Mutations in a minibinder designed against YceD

A tyrosine on a β-strand is the most distinctive residue of the site examined here on the large ribosomal RNA subunit accumulation protein YceD, from a Candidatus Anoxychlamydiales bacterium. All structures were predicted, and every outcome came from computed assessment of their interfaces rather than from measurement.

Target sequence, possibly one domain of the protein: MENNLHIFIDRLKDNKEEIILDTLASKDLDIKNEKELIFRSPIELEAKAYRVSEELIINVNLKFRVSIPCKICNKLIEKDIEVKNLYIIESLENIKTFYDLKDEIKNLCFLQIPSYVECLDSCPSRQNIKNYFKEQKKENFPFSDLKE

Starting binder, 65 residues: NEEEKIARLSSLSREIRFLREILREIIRERFRSGSGFSEADYEMYPRIIEILKELQEEINEILNQ

Computed backbone of the complex, before any changes:
Amino acid sequence: MENNLHIFIDRLKDNKEEIILDTLASKDLDIKNEKELIFRSPIELEAKAYRVSEELIINVNLKFRVSIPCKICNKLIEKDIEVKNLYIIESLENIKTFYDLKDEIKNLCFLQIPSYVECLDSCPSRQNIKNYFKEQKKENFPFSDLKE
Amino acid sequence: NEEEKIARLSSLSREIRFLREILREIIRERFRSGSGFSEADYEMYPRIIEILKELQEEINEILNQ
Repeated sequence: MENNLHIFIDRLKDNKEEIILDTLASKDLDIKNEKELIFRSPIELEAKAYRVSEELIINVNLKFRVSIPCKICNKLIEKDIEVKNLYIIESLENIKTFYDLKDEIKNLCFLQIPSYVECLDSCPSRQNIKNYFKEQKKENFPFSDLKE
Repeated sequence: NEEEKIARLSSLSREIRFLREILREIIRERFRSGSGFSEADYEMYPRIIEILKELQEEINEILNQ
């Protein structure tokens, strides 16, 4: 039961701040270890929630350790991940009683994990560089003005 | 001014949520298949990560100025 990841909106009135401090196992976030991603430590979480006008602001600090394979040689490499001042911003219009932080913390953890790592900054097997991309999925790419 | 900051925060909220949904699906496929990214996902994933980092930096600047 993870009620400790719920931010109750009524507790944020009068400029109050809610603070969540927790140490989460990856399974508490519905994260399963895979052969290409292993959580080696719990996830240390500090979240501070408050409102600005009609926006819910949540400042998130995360610390955890994972193992991921070297892109070149597949040797598992441990990475310590610590990030501070990650923000979740949600409109209060879409929140009735509480905001459940679980899915966003899961997403933030995955976003901090490098998609590409090499042994020692430059893997000796680097000469086997992957081929070019074929086609990008375009439906969601023009999210910014870069499509101009 | 405060109204511009609030409007920008709301816009960033929508943009970040949209990009996170895309990444969530890409990450699920990477770990479900065991074969890694497709060529299209390989190109798209790093671009989305860099955009998200820039948006997070913008949020931090807005809130800590």

The starting design had no reliably predicted pose and served as the first running best. Each step mutated the binder and was compared with the running best at that time.

Step 1. R17L+R24Q+A40S replaced two arginines in helix 1 and an alanine in helix 2, none with a defined contact. The calculation disfavored the set, and it was dropped. The pose remained uncertain, leaving no structural explanation.

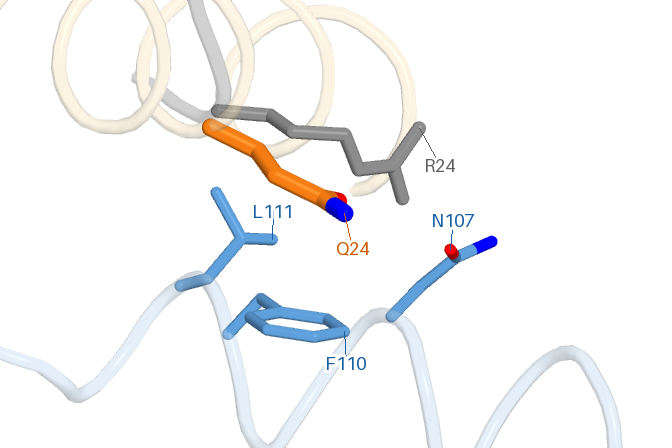
R24Q near target N107, F110 and L111, with the old binder laid onto the new pose; close-ups show the old side chain in gray, the new in orange and target residues in blue. The close-ups each come from a single predicted structure, whose polar contacts are dashed; a bond that most other predictions lack is treated as absent in the text.

Step 2. S10N exchanged a helix 1 serine, also without a defined partner, for a larger polar residue. The calculation was indifferent. No dependable pose emerged, and serine stayed.

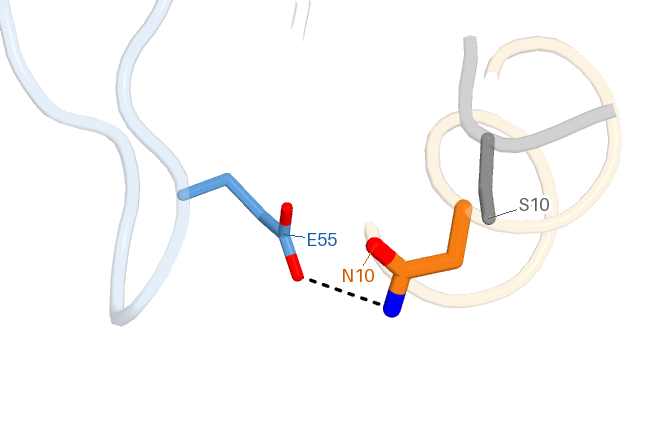
S10N with target E55.

Step 3. I16W put a large aromatic ring in helix 1, where isoleucine had no assignable contacts. It was strongly favored by the calculation and became the running best. The binder now had a defined pose, with W16 packed against target I88 and L108 and hydrogen-bonded to target E104. The indole probably provided an anchor by spanning hydrophobic residues of a strand and a helix while offering its NH to the glutamate.

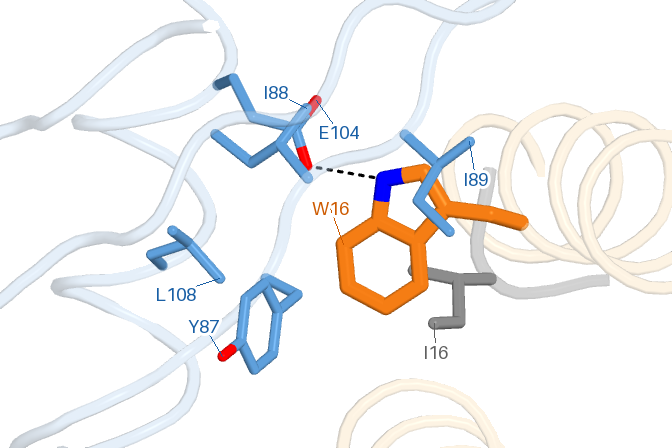
I16W with target Y87, I88, I89, E104 and L108.

Step 4. S13A+G34V+N64F changed helix 1, the loop and helix 2, respectively. S13 had packed on target I89 and hydrogen-bonded to target E55 and the S91 backbone; G34 had grazed target E36, and N64 had hydrogen-bonded to target Y87. The combination was disfavored and discarded. A13 retained only the packing, V34 had no lasting partner, and F64 lay against target N85. The pose shifted, and binder L23 left target L111. Lost hydrogen bonds may have contributed, although no single mutation could be blamed.

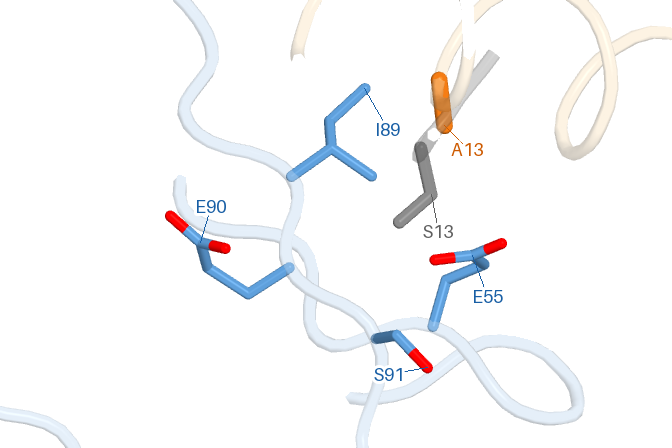
S13A with target E55, I89, E90 and S91.

Step 5. Y45F+E50Q altered helix 2, where Y45 had rested on target L111 and E50 had no consistent contact. The calculation strongly disfavored the pair, which was not kept. The pose became uncertain again. The earlier contacts did not explain why removing a hydroxyl and a charge cost so much.

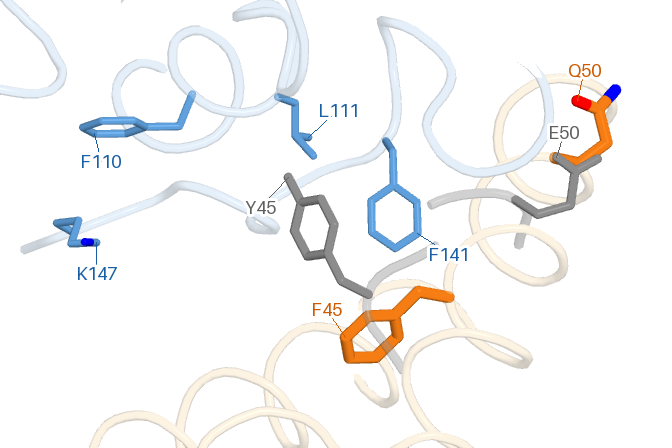
Y45F+E50Q with target F110, L111, F141 and K147.

Step 6. R32F replaced a helix 1 arginine that had no stable partner. This mutation was favored and carried forward. F32 packed against target F110, and neighboring binder F31 gained contact with target I113, while binder R20 lost a hydrogen bond to target Y99. An aromatic ring probably covered this hydrophobic patch better than a flexible, charged side chain.

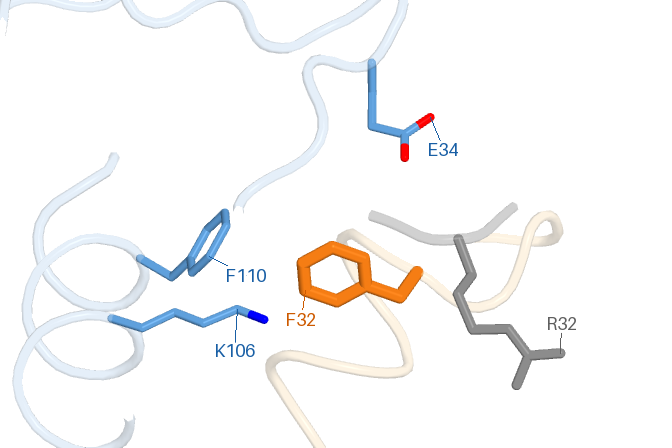
R32F with target E34, K106 and F110.

Step 7. L52F+N60R changed two helix 2 residues: L52 had only brushed target L111, and N60 had packed on target Y87. The calculation favored the pair, making it the running best. F52 reached target L86, L108 and L111, while R60 kept the tyrosine contact and added a hydrogen bond to the target N85 backbone. The larger ring plausibly filled space between the leucines, but its effect was not isolated.

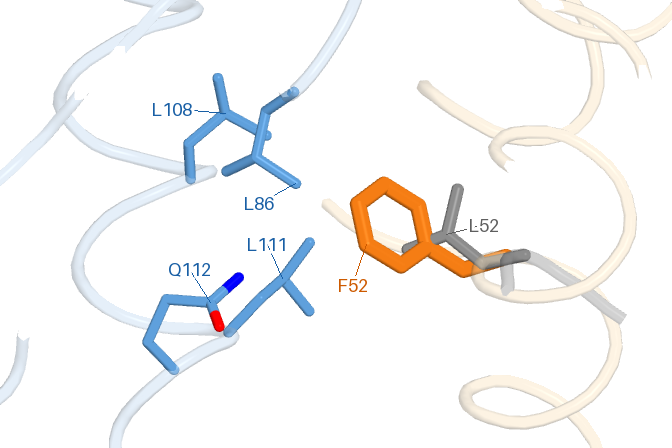
L52F with target L86, L108, L111 and Q112.

Step 8. R60H replaced that helix 2 arginine, which touched target Y87 and the N85 backbone. The result was neutral, so arginine remained. H60 preserved the packing without the backbone hydrogen bond, suggesting that this bond mattered little.

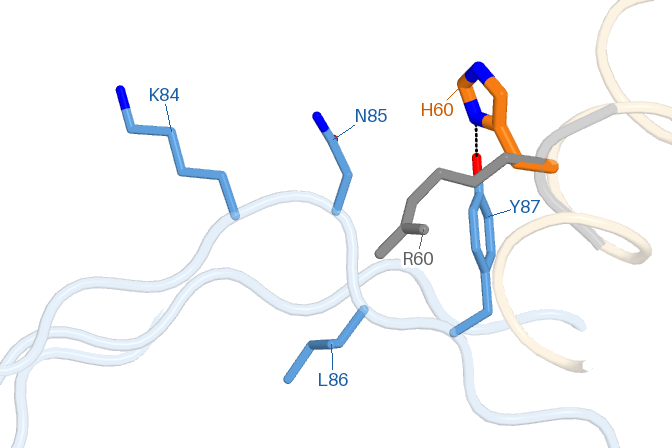
R60H with target K84, N85, L86 and Y87.

Step 9. S10A removed the hydroxyl from a helix 1 residue that skimmed target E55. It was neither favored nor disfavored, and was not adopted. A10 made the same marginal contact, consistent with a peripheral position. A salt bridge appearing between binder R24 and target E104 brought no evident benefit.

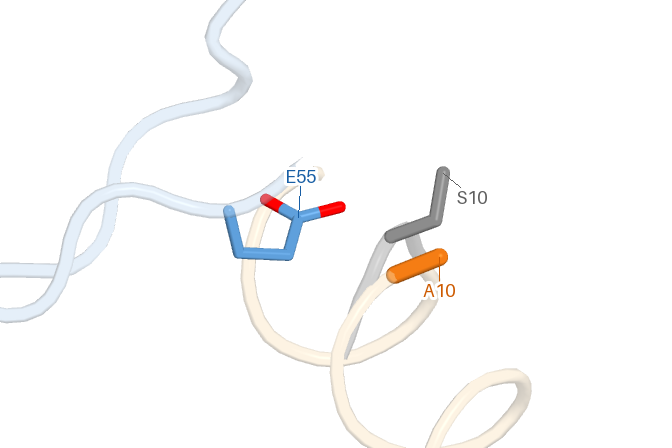
S10A with target E55.

Step 10. I6L+P46D+R60S spanned both helices. I6, in helix 1, had packed on target S53; in helix 2, P46 had no persistent partner and R60 contacted target N85 and Y87. Together they were favored and became the running best. L6 and S60 kept their predecessors' packing, though the N85 bond was lost, and D46 hydrogen-bonded to target S115. Binder W16 also gained a bond to the target I89 backbone. The new bonds, or removal of a proline from a helix, may have helped.

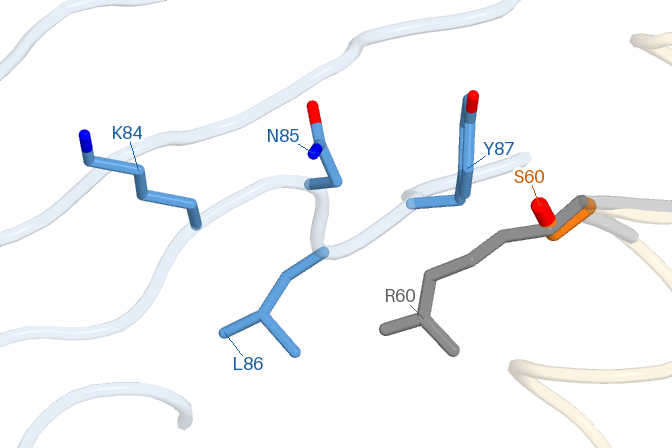
R60S with target K84, N85, L86 and Y87.

Step 11. I49L swapped isomers at a helix 2 position resting on target L111. The calculation showed no preference, and isoleucine was retained. L49 covered the same residue, so either hydrophobic shape appeared adequate, although binder R30 stopped packing on target S115.

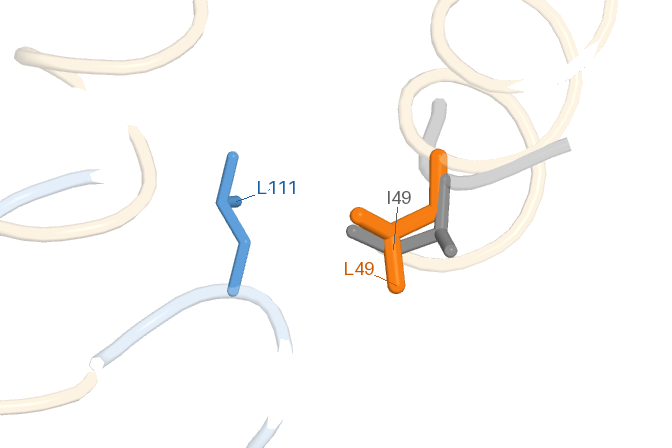
I49L with target L111.

Step 12. S13A+W16Y+Q56M+S60H changed residues facing the target strands. In helix 1, S13 had contacted target E55 and I89, and W16 had packed on target I88 and I89, bonding to the latter's backbone. In helix 2, Q56 had packed on target L86 and Y87 with a bond to the Y87 backbone, and S60 had rested on Y87. The calculation favored the set, and all four were carried forward. A13 made only light contact, while Y16 and M56 kept the packing without the backbone bonds. H60 packed on target N85 and Y87 and hydrogen-bonded to the tyrosine, and binder R17 gained a salt bridge to target E55. These gains may have outweighed the lost bonds, but credit could not be divided.

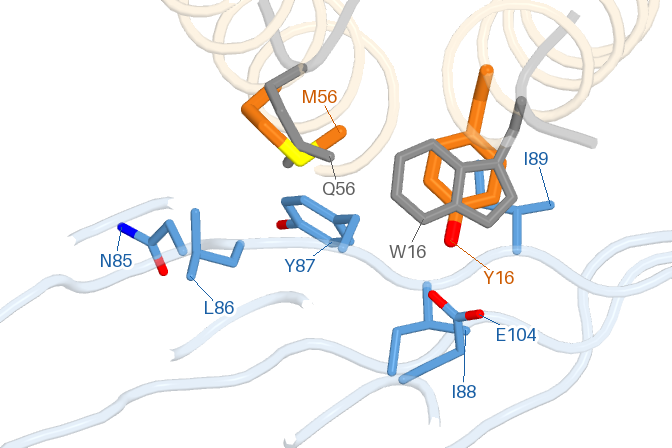
W16Y+Q56M with target N85, L86, Y87, I88, I89 and E104.

Step 13. I27Q introduced an amide in helix 1, where isoleucine had nestled against target N107, F110 and L111. The mutation was disfavored and set aside. Q27 scarcely reached those residues, and binder F52 lost contact with target L108. This largely nonpolar patch probably needed a hydrophobic partner; new polar contacts elsewhere did not compensate.

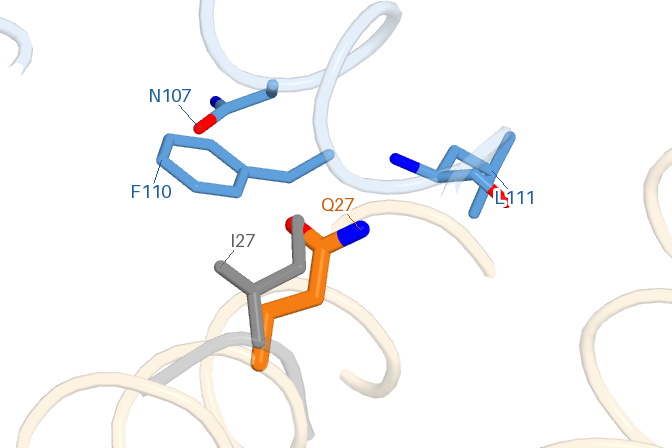
I27Q with target N107, F110 and L111.

Step 14. L6M lengthened a helix 1 residue that now only grazed target V52 and S53. It made no appreciable difference to the calculation, and leucine stayed. M6 packed on target V52, but extra contact at this edge seemed to add little.

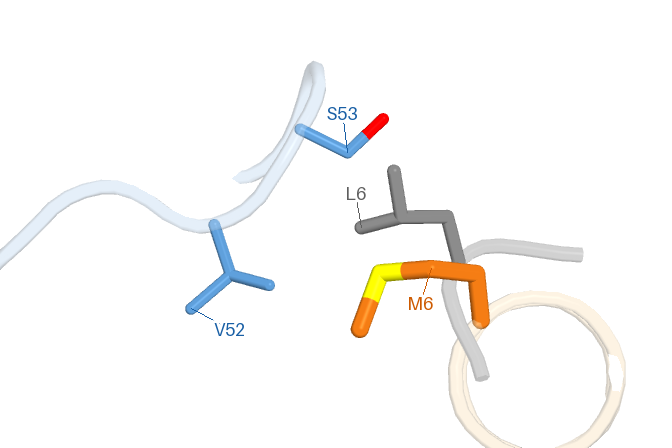
L6M with target V52 and S53.

Step 15. R24A+I27W+F31D+F52R changed four interface residues. In helix 1, R24 had paired with target E104, I27 had packed on target N107, F110 and L111, and F31 on target L37, F110 and I113. F52, in helix 2, had covered target L108 and L111. Strongly disfavored by the calculation, the set was abandoned. A24 and D31 had no lasting contacts, W27 packed only on target F110, and R52 made glancing contacts. Binder R30 also lost its bonds to the target backbone. Placing charges against hydrophobic surfaces was a likely cause, though not a separable one.

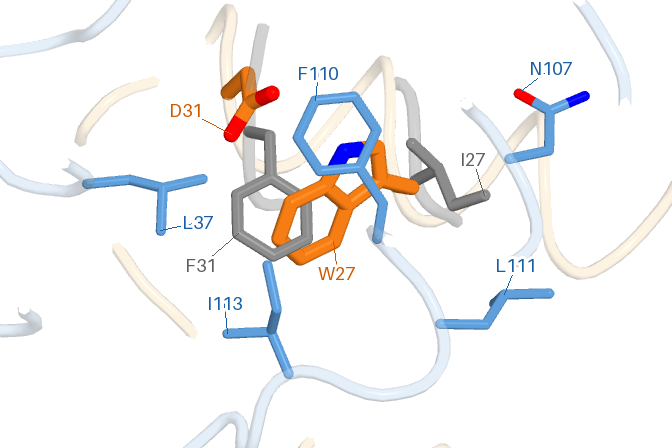
I27W+F31D with target L37, N107, F110, L111 and I113.

Step 16. L63M replaced a leucine near the end of helix 2 that lay against target Y87. The outcome was essentially unchanged, and the mutation was not kept. M63 additionally reached target Y50 and I57. The contacts did not explain why this broader packing brought no gain.

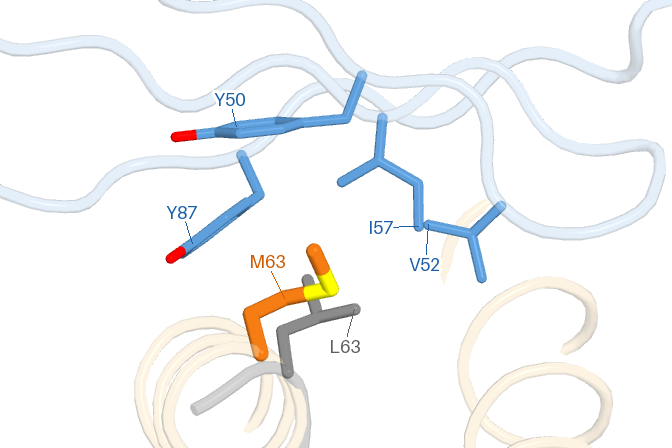
L63M with target Y50, V52, I57 and Y87.

Step 17. R17H replaced the helix 1 arginine that formed a salt bridge with target E55. The calculation rated the two about equally, and arginine was retained. H17 hydrogen-bonded to the target I89 backbone, while binder R20 paired with target E104. These polar contacts may have offset the lost bridge.

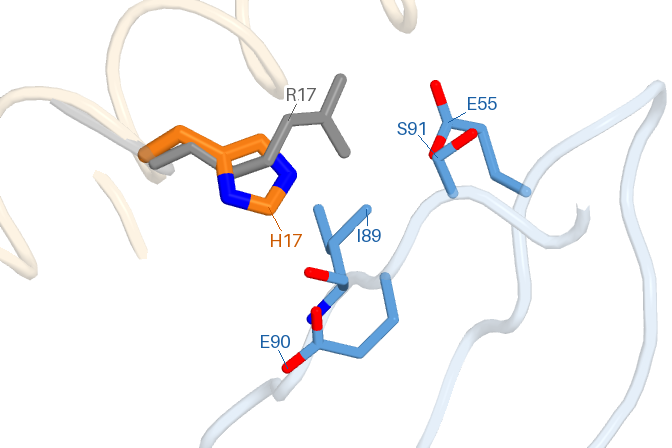
R17H with target E55, I89, E90 and S91.

Step 18. L9V+I27E+F31M altered helix 1, where L9 had packed on target V52, and I27 and F31 had covered the patch around target F110. The calculation disfavored the combination, leaving the running best in place. V9 kept its contact, but E27 and M31 held none. The pose shifted, and binder L23 and R30 lost contacts. A charge at position 27 was a plausible contributor, in line with step 13.

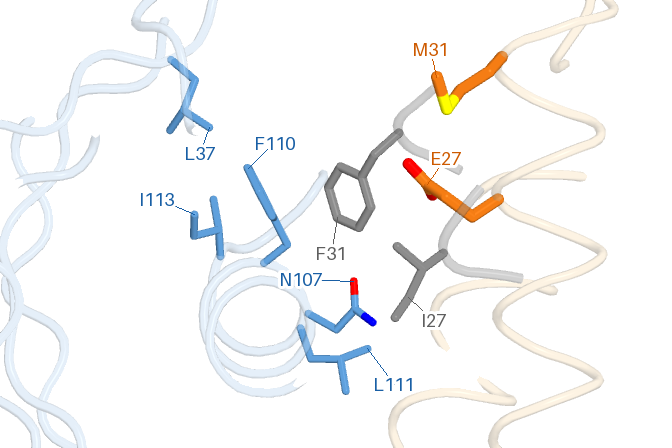
I27E+F31M with target L37, N107, F110, L111 and I113.

Step 19. R30Q+I49A shortened one residue in each helix. R30 had hydrogen-bonded to the backbone of target I113 and P114 and packed on I113 and S115; I49 had covered target L111. The pair was disfavored and not retained. Q30 only brushed target S115, A49 had no regular partner, and binder D46 lost its hydrogen bond. Both replacements were probably too short, though either could have dominated.

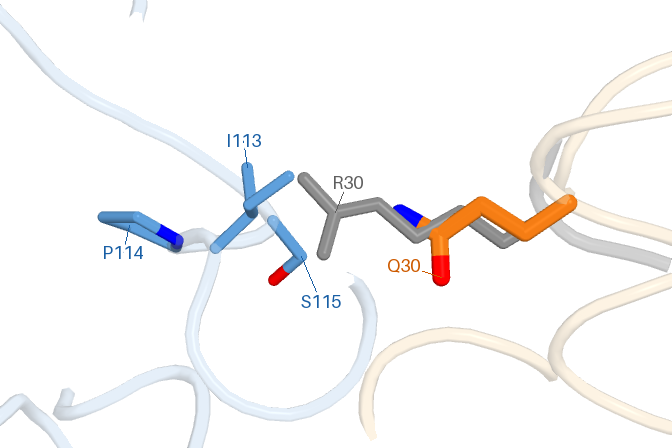
R30Q with target I113, P114 and S115.

The best design overall came from step 12 and carried I6L+S13A+W16Y+R32F+P46D+L52F+Q56M+S60H across the accepted steps, which amounted to I16Y and N60H at positions 16 and 60 relative to the start. It was strongly favored over the starting design and had a confidently predicted interface.

Final binder: NEEEKLARLSSLAREYRFLREILREIIRERFFSGSGFSEADYEMYDRIIEIFKELMEEIHEILNQ

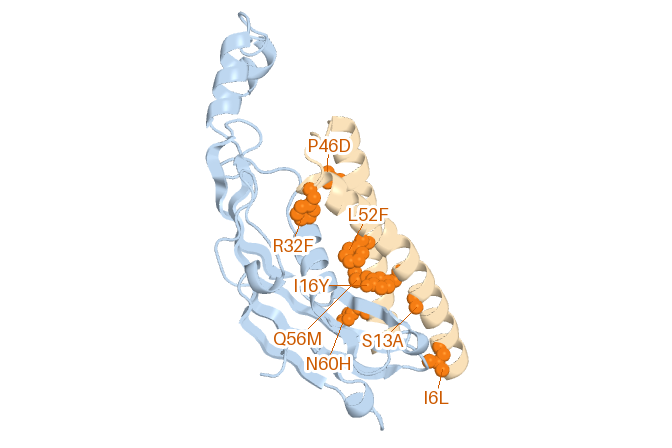
The final complex, with the target in pale blue, the binder in pale orange and side chains that differ from the start as orange spheres.

The predictions favor a binder that covers both the target's strand at L86–I89 and its hydrophobic helix face at L108, F110 and L111. The best-supported features are an aromatic residue at binder position 16 against target I88, isoleucine at 27 against target F110 and L111, and phenylalanine at 32 against target F110. Binder F31, F52 and isoleucine or leucine at 49 extend this nonpolar surface, while M56, I59, H60, L63 and N64 surround target Y87.

At the rim, the favored model pairs binder R17, R20 and R24 with target E55, E90 and E104, and places binder R30 and D46 against the target loop at I113–S115. Binder positions 6, 10, 17, 60 and 63 tolerated the single substitutions tried. The predictions argue against a polar residue at 27 and, on evidence from combined mutations only, against charges at 31 and 52, shorter side chains at 30 and 49, and the Y45F+E50Q pair.